# Substitutions in a minibinder for a prebacteriocin

The target is a protein annotated as a prebacteriocin from Lacticaseibacillus paracasei, possibly just one domain of it. Its site is mostly helical and mixes aromatic, aliphatic and charged side chains.

Target sequence: MGGKETRLFQAIDGAYNDAAVQSDDEIKRFLFESARQLARGDRFSYVAARLDGFITSYSQVHHFQYPSALEPVYKLVAGASMRARGGGGLSVWL

Starting binder, 75 residues: HISLRNLIRAVNYTAEKVKEYEREKGVSVDYSELDRAFDELQNAEKEDRERVLRENLGEYLSEEDIAEIVRIVNS

Predicted structure:
């Protein structure tokens, strides 16, 4: 794994072990699959875009209530879904 | 506590062995059973891990398979 992938994996690992995340099956499963994708060599940009989209959608649905343990993950991936769609212009289309 | 990397390895190995069981018996396994087994495994004490796997997945896994999964999660 490259440096970005390693940092993201480590952040996911930290979040995964958090008690609030462990009790939230939706977050737990998404983090596990994201870590599995990184471990098998999937590209950082792909995994980061999926995580950015998930955390953003989760936050919107839960009135900005998501486990604080996700903050290190979000800091590494924020904006990735817009960058994956061609340089950040796609947010106006949501 | 099972490391995320070892958990991923264990899940991959278990899925492979359950697929072998499905082919051999000509059946489809409900993979939610694997989800429940691994949730319980993560919460179990180290000495209970083998029992948890046997109780939840023993129909699909040999004793050799269970021993290997335990070795992976304990490594």
């Amino acid at each position: 794994m490259g440096g970005k992938e390693t940092r993201l994996f480590q952040a996911i690992d930290g979040a995964y072990n958090d008690a609030a995340v462990q009790s939230d099956d939706e977050i737990k499963r998404f983090l596990f699959e994201s870590a599995r994708q990184l471990a098998r060599g999937d590209r950082f940009s792909y995994v980061a875009a999926r995580l950015d989209g998930f955390i953003t959608s989760y936050s919107q649905v839960h009135h900005f209530q998501y486990p604080s343990a996700l903050e290190p993950v979000y800091k590494l991936v924020a904006g990735a879904s817009m960058r994956a769609r061609g340089g950040g212009g796609l947010s106006v289309w949501l | 506590h099972i490391s995320l990397r070892n958990l991923i390895r264990a899940v991959n190995y278990t899925a492979e062995k359950v697929k072998e069981y499905e082919r051999e018996k000509g059946v489809s396994v409900d993979y939610s059973e694997l989800d429940r087994a691994f949730d319980e495994l993560q919460n179990a004490e180290k000495e209970d891990r083998e029992r948890v796997l046997r109780e939840n997945l023993g129909e699909y896994l040999s004793e050799e398979d269970i021993a290997e999964i335990v070795r992976i999660v304990n490594s």

The binder meets the site with its first two helices. All structures and effects here come from comparing computed models, and none is measured. Each mutant is made from the best design so far and judged against it.

## H1S and Q42Y

What do serine at the binder's N-terminus and tyrosine in helix 2 do?

Prediction: Affinity is much higher, and this becomes the best design so far. Binder Q42 hydrogen-bonds to target Y16, whereas Y42 packs against target Y16 and Q22 and hydrogen-bonds to N17. Binder H1 only grazes target N17, and S1 has no lasting contact. The salt bridge to target R29 also passes from binder D35 to D39. Tyrosine's ring and hydroxyl plausibly explain the gain, though the two substitutions are not separated.

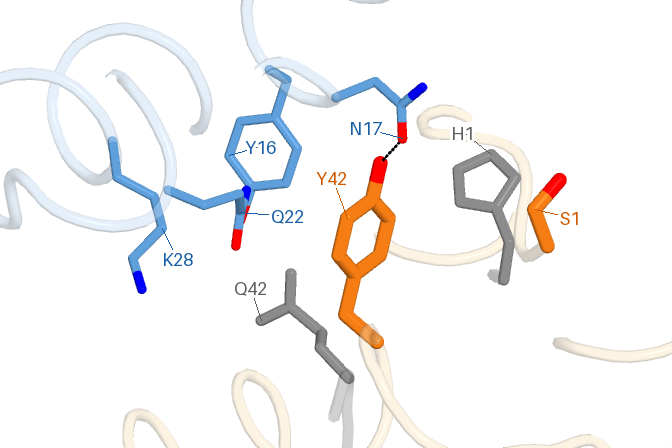
Q42Y and H1S near target Y16, N17, Q22 and K28, with old side chains gray, new ones orange and target residues blue. Throughout, dashed lines are the polar contacts of just the one model drawn; some don't hold up in repeat predictions, and the text doesn't count them.

## V11I and D39T

How does isoleucine in helix 1 fare alongside threonine in helix 2?

Prediction: The pair is expected to hurt binding greatly, and the model cannot place the mutant with confidence. Binder V11 normally rests against target F32, while D39 forms salt bridges with target K28 and R29. Losing that negative charge is a possible cause, but isoleucine may contribute.

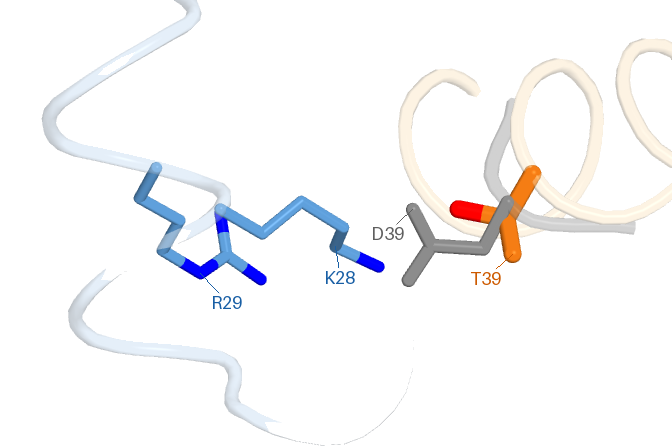
D39T beside target K28 and R29.

## Y42F

What happens when binder position 42 has a ring without a hydroxyl?

Prediction: Affinity is far lower, and no reliable pose emerges. Phenylalanine cannot make tyrosine's hydrogen bond to target N17, which suggests that ring packing alone is insufficient here.

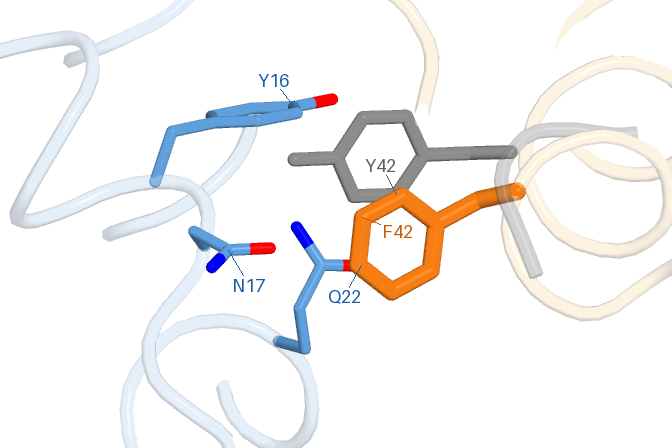
Y42F laid onto the earlier design's pose, with target Y16, N17 and Q22.

## L4I and D39G

What follows from pairing a leucine isomer with glycine?

Prediction: Binding is expected to suffer badly. Binder L4, in helix 1, sits among target F9, I12, D13, Y16, F32 and A35. Isoleucine loses I12, although its backbone gains a hydrogen bond to D13. Binder G39 gives up both salt bridges, and D35 leaves target R29. Either substitution could be responsible, and glycine may also loosen the helix.

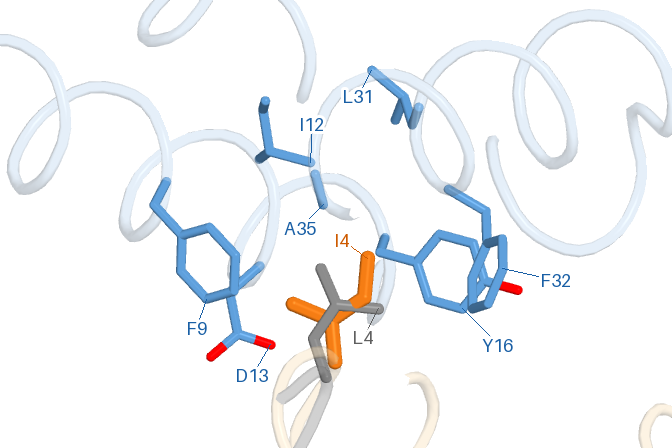
L4I among target F9, I12, D13, Y16, F32 and A35.

## R5D and D39W

How do an acid in helix 1 and a large ring in helix 2 change things?

Prediction: Together they are expected to impair binding severely, leaving the binder's placement uncertain. Binder R5 lies against target F9, a surface that short, charged aspartate probably covers poorly. Tryptophan also removes the charge facing target K28 and R29, so the two effects cannot be untangled.

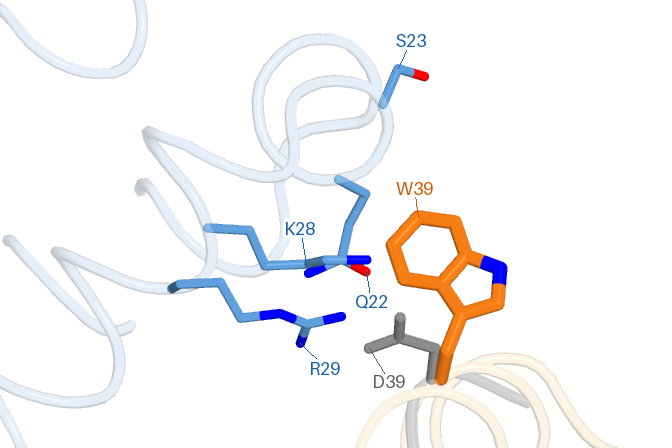
D39W laid onto the earlier design's pose, near target Q22, K28 and R29.

## I8F and N12M

What do two larger, nonpolar side chains in helix 1 do?

Prediction: Affinity is lower, and the binder shifts. Binder I8 packs against target F9, F32, A35 and R36, while F8 meets M1, F9, L38 and A39. Binder M12 touches target A39 in place of asparagine's hydrogen bond to R36. Binder L7 and V11 leave target Y16 and F32, respectively, and find new partners. The added bulk may push the helix off its seat.

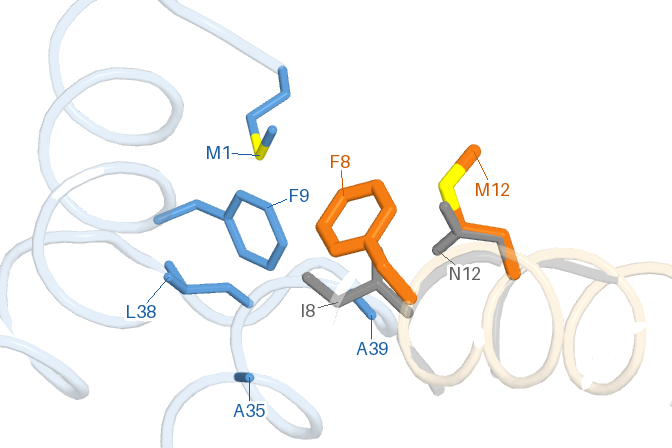
I8F and N12M near target M1, F9, A35, L38 and A39, with the old binder laid onto the new pose.

## L7Y and V11L

How does the interface respond to enlarging binder positions 7 and 11?

Prediction: This mutant is expected to bind much more weakly. Both helix 1 positions keep their partners: target Y16 and F32 for position 7, and F32 for position 11. In helix 2, binder D35 loses touch with target R29, and D39 moves away from target D25. These contacts do not readily explain so large a drop.

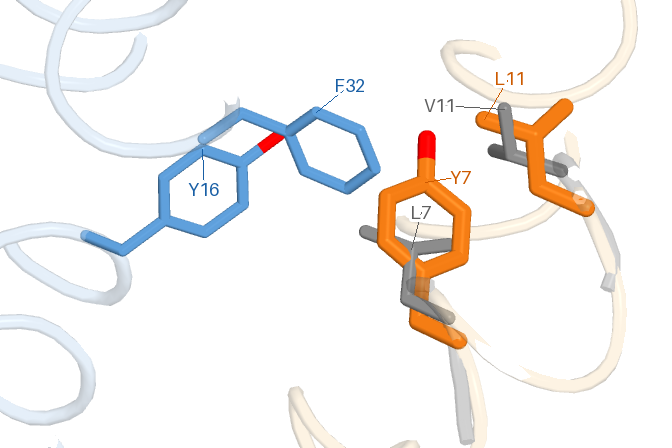
L7Y and V11L beside target Y16 and F32.

## D35R

What does reversing a charge in helix 2 do?

Prediction: It is expected to help, making this the best design so far. Like the aspartate it replaces, binder R35 packs against target R29, now bringing two positive charges close. Binder L4 gains a backbone hydrogen bond to target D13. Arginines can stack despite their charge, but the contacts leave the reason for the gain unclear.

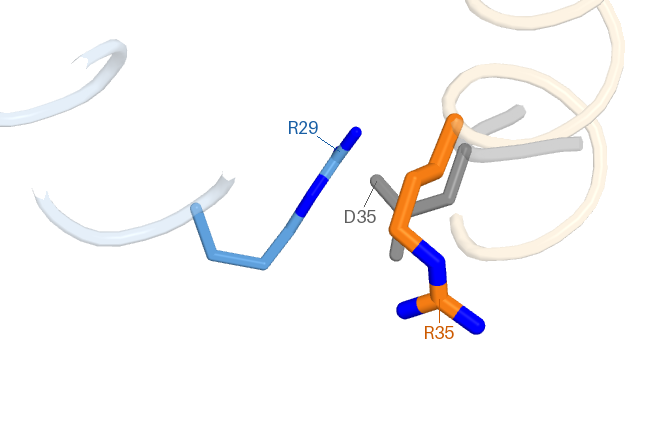
D35R beside target R29.

## D39H

What happens with histidine at binder position 39?

Prediction: Affinity falls sharply. H39 hydrogen-bonds to target K28, but the salt bridges disappear, as does binder L4's backbone bond to target D13. A largely neutral side chain appears to be a poor stand-in for aspartate, even though it removes a like-charge pairing with target D25.

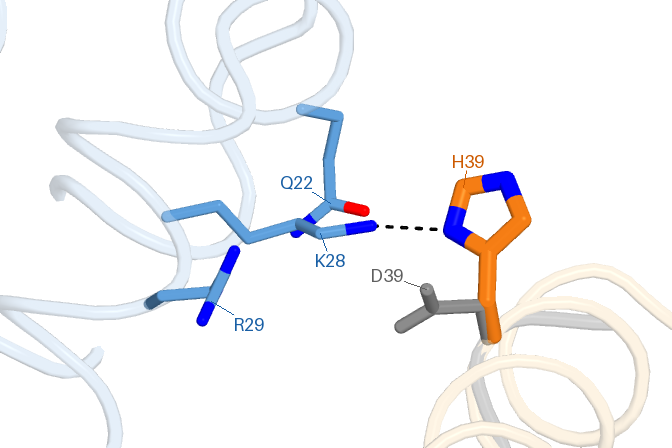
D39H near target Q22, K28 and R29.

## L4F

How does an aromatic ring fare at binder position 4?

Prediction: It is expected to hurt considerably, and the model settles on no convincing pose. Leucine nestles among target I12, D13, Y16, F32 and A35. A larger, rigid ring may not fit that space.

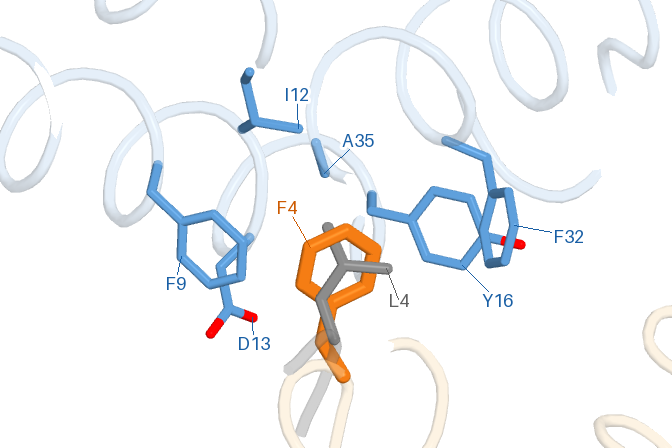
L4F among target F9, I12, D13, Y16, F32 and A35.

## Y42F with R35 present

What does removing the hydroxyl do in the current background?

Prediction: Affinity is much lower. Binder F42 still touches target Y16 and now reaches K28, but it loses Q22 and the hydrogen bond to N17. Binder L4's backbone bond also goes. Both phenylalanine mutants point to the hydroxyl as an anchor for the ring.

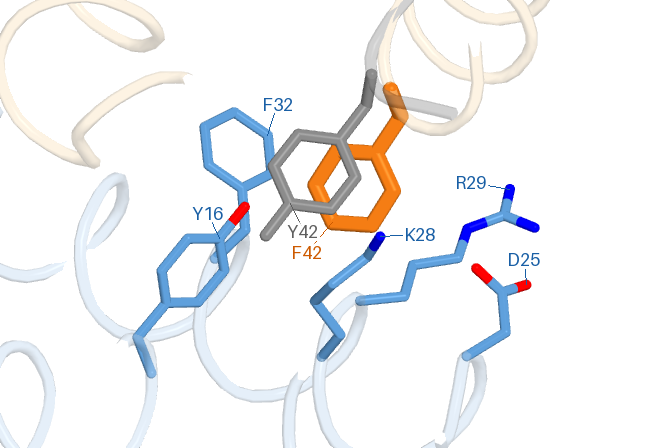
Y42F near target Y16, D25, K28, R29 and F32, with the old binder laid onto the new pose.

## L7I

What is the effect of moving the branch point at binder position 7?

Prediction: Binding is expected to be strongly impaired. Leucine spans target Y16 and F32, whereas isoleucine reaches only F32, and binder L4's backbone bond is lost. The two side chains are the same size, so shape probably matters here.

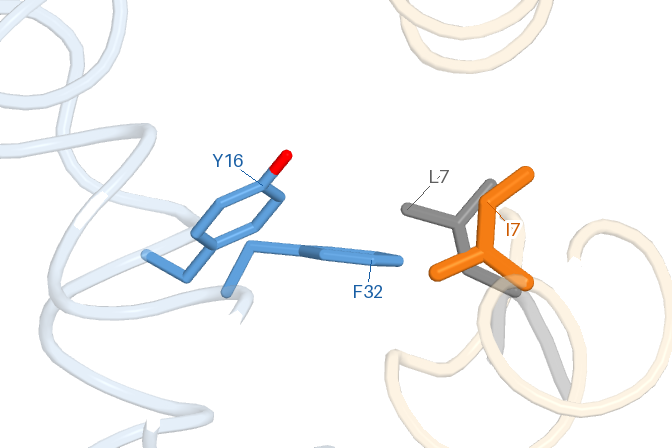
L7I beside target Y16 and F32.

## N12H

How does histidine compare with asparagine at binder position 12?

Prediction: Affinity is lower. N12 hydrogen-bonds to target R36, while H12 makes no persistent contact. Both histidine and the earlier methionine lose this bond, suggesting that the small amide is well placed to meet the arginine.

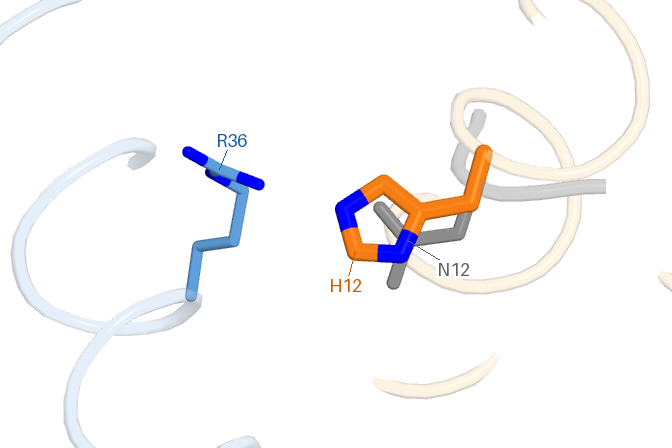
N12H near target R36.

## D39F

What does phenylalanine do at binder position 39?

Prediction: It is expected to weaken binding greatly, with no dependable pose to inspect. A nonpolar ring cannot form salt bridges and is probably a poor match for the charged surface around target K28 and R29.

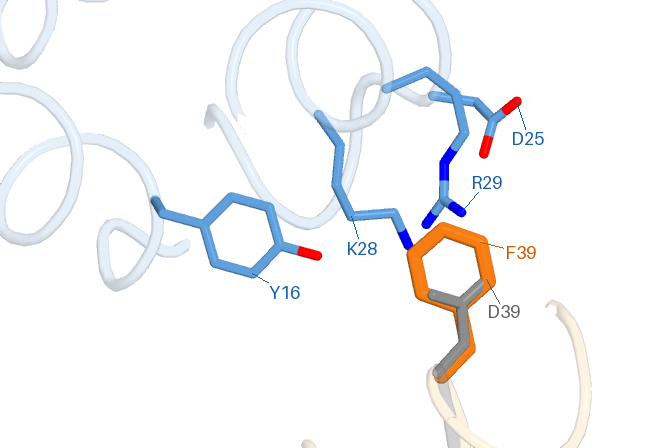
D39F laid onto the earlier design's pose, near target Y16, D25, K28 and R29.

## D39T

How does threonine at binder position 39 fare on its own?

Prediction: Affinity drops steeply. T39 only brushes target K28, and binder L4's backbone bond disappears. This substitution could therefore account for the earlier V11I and D39T result. Small and large replacements alike fare badly here, which implicates the missing negative charge.

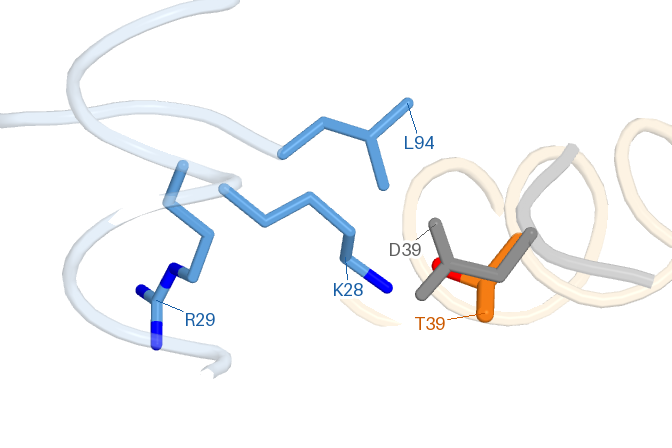
D39T near target K28, R29 and L94.

## L4V

What happens with a shorter side chain at binder position 4?

Prediction: The substitution is expected to hurt a great deal. Valine retains target D13 and Y16 but loses I12, F32, A35 and the backbone hydrogen bond. Together with the isoleucine and phenylalanine mutants, this suggests a pocket closely matched to leucine's length and shape.

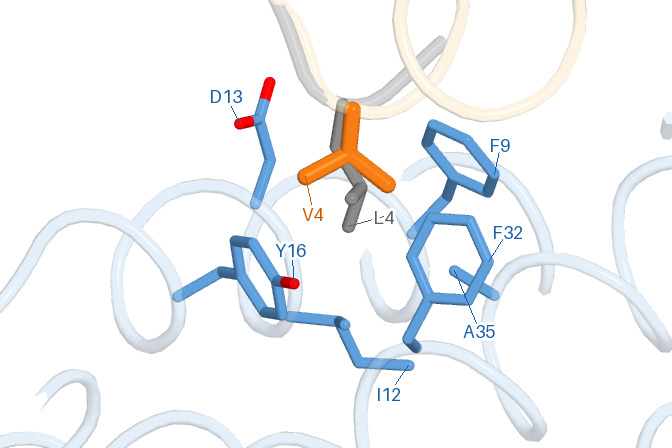
L4V among target F9, I12, D13, Y16, F32 and A35.

## R5M

What does methionine do in place of arginine at binder position 5?

Prediction: Binding is expected to improve, and this becomes the best design so far. M5 keeps the contact with target F9 and adds one with target A39. A flexible, uncharged chain probably suits this nonpolar patch better.

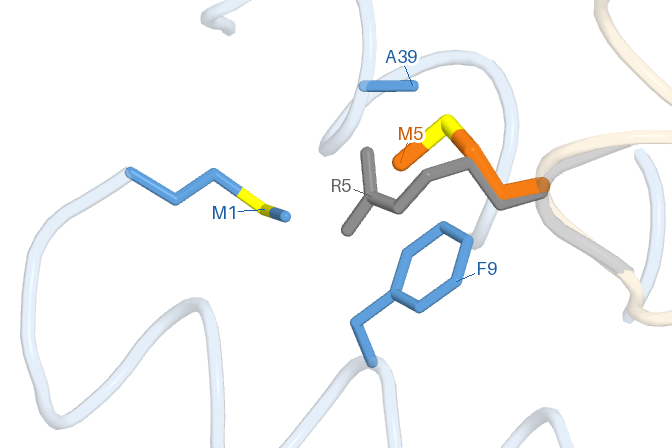
R5M near target M1, F9 and A39.

## The final design

The best design overall carries H1S, Q42Y, D35R and R5M. Its predicted affinity is far higher than the starting binder's, and its interface is modelled with confidence.

Final sequence: SISLMNLIRAVNYTAEKVKEYEREKGVSVDYSELRRAFDELYNAEKEDRERVLRENLGEYLSEEDIAEIVRIVNS

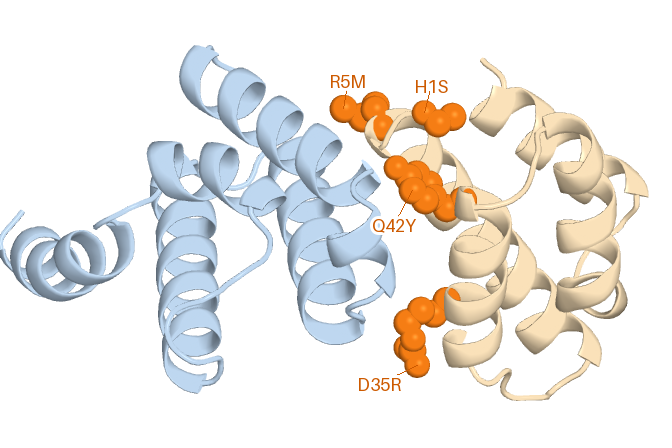
The final complex, with the target pale blue, the binder pale orange and side chains that differ from the start as orange spheres.

## What this target wants from a binder

On helix 1, the predictions favor well-fitted nonpolar side chains. Binder L4 fills the space among target F9, I12, Y16, F32 and A35, L7 spans target Y16 and F32, and M5 covers target F9 and A39. Binder I8 and V11 complete the packing on target F32, though neither is varied alone. Beside them, binder N12 supplies a hydrogen bond to target R36.

On helix 2, the predictions favor specific polar partners. Binder D39 provides a negative charge for target K28, and Y42 offers a ring for target Y16 and a hydroxyl for N17. Binder N43 also hydrogen-bonds to target Q22 in the final model. Arginine is preferred to aspartate at binder position 35, for uncertain reasons.

The models argue against removing the binder's charge at 39, its hydroxyl at 42 or its amide at 12, and against reshaping the leucines at 4 and 7. Even conservative substitutions at those leucines are predicted to be costly.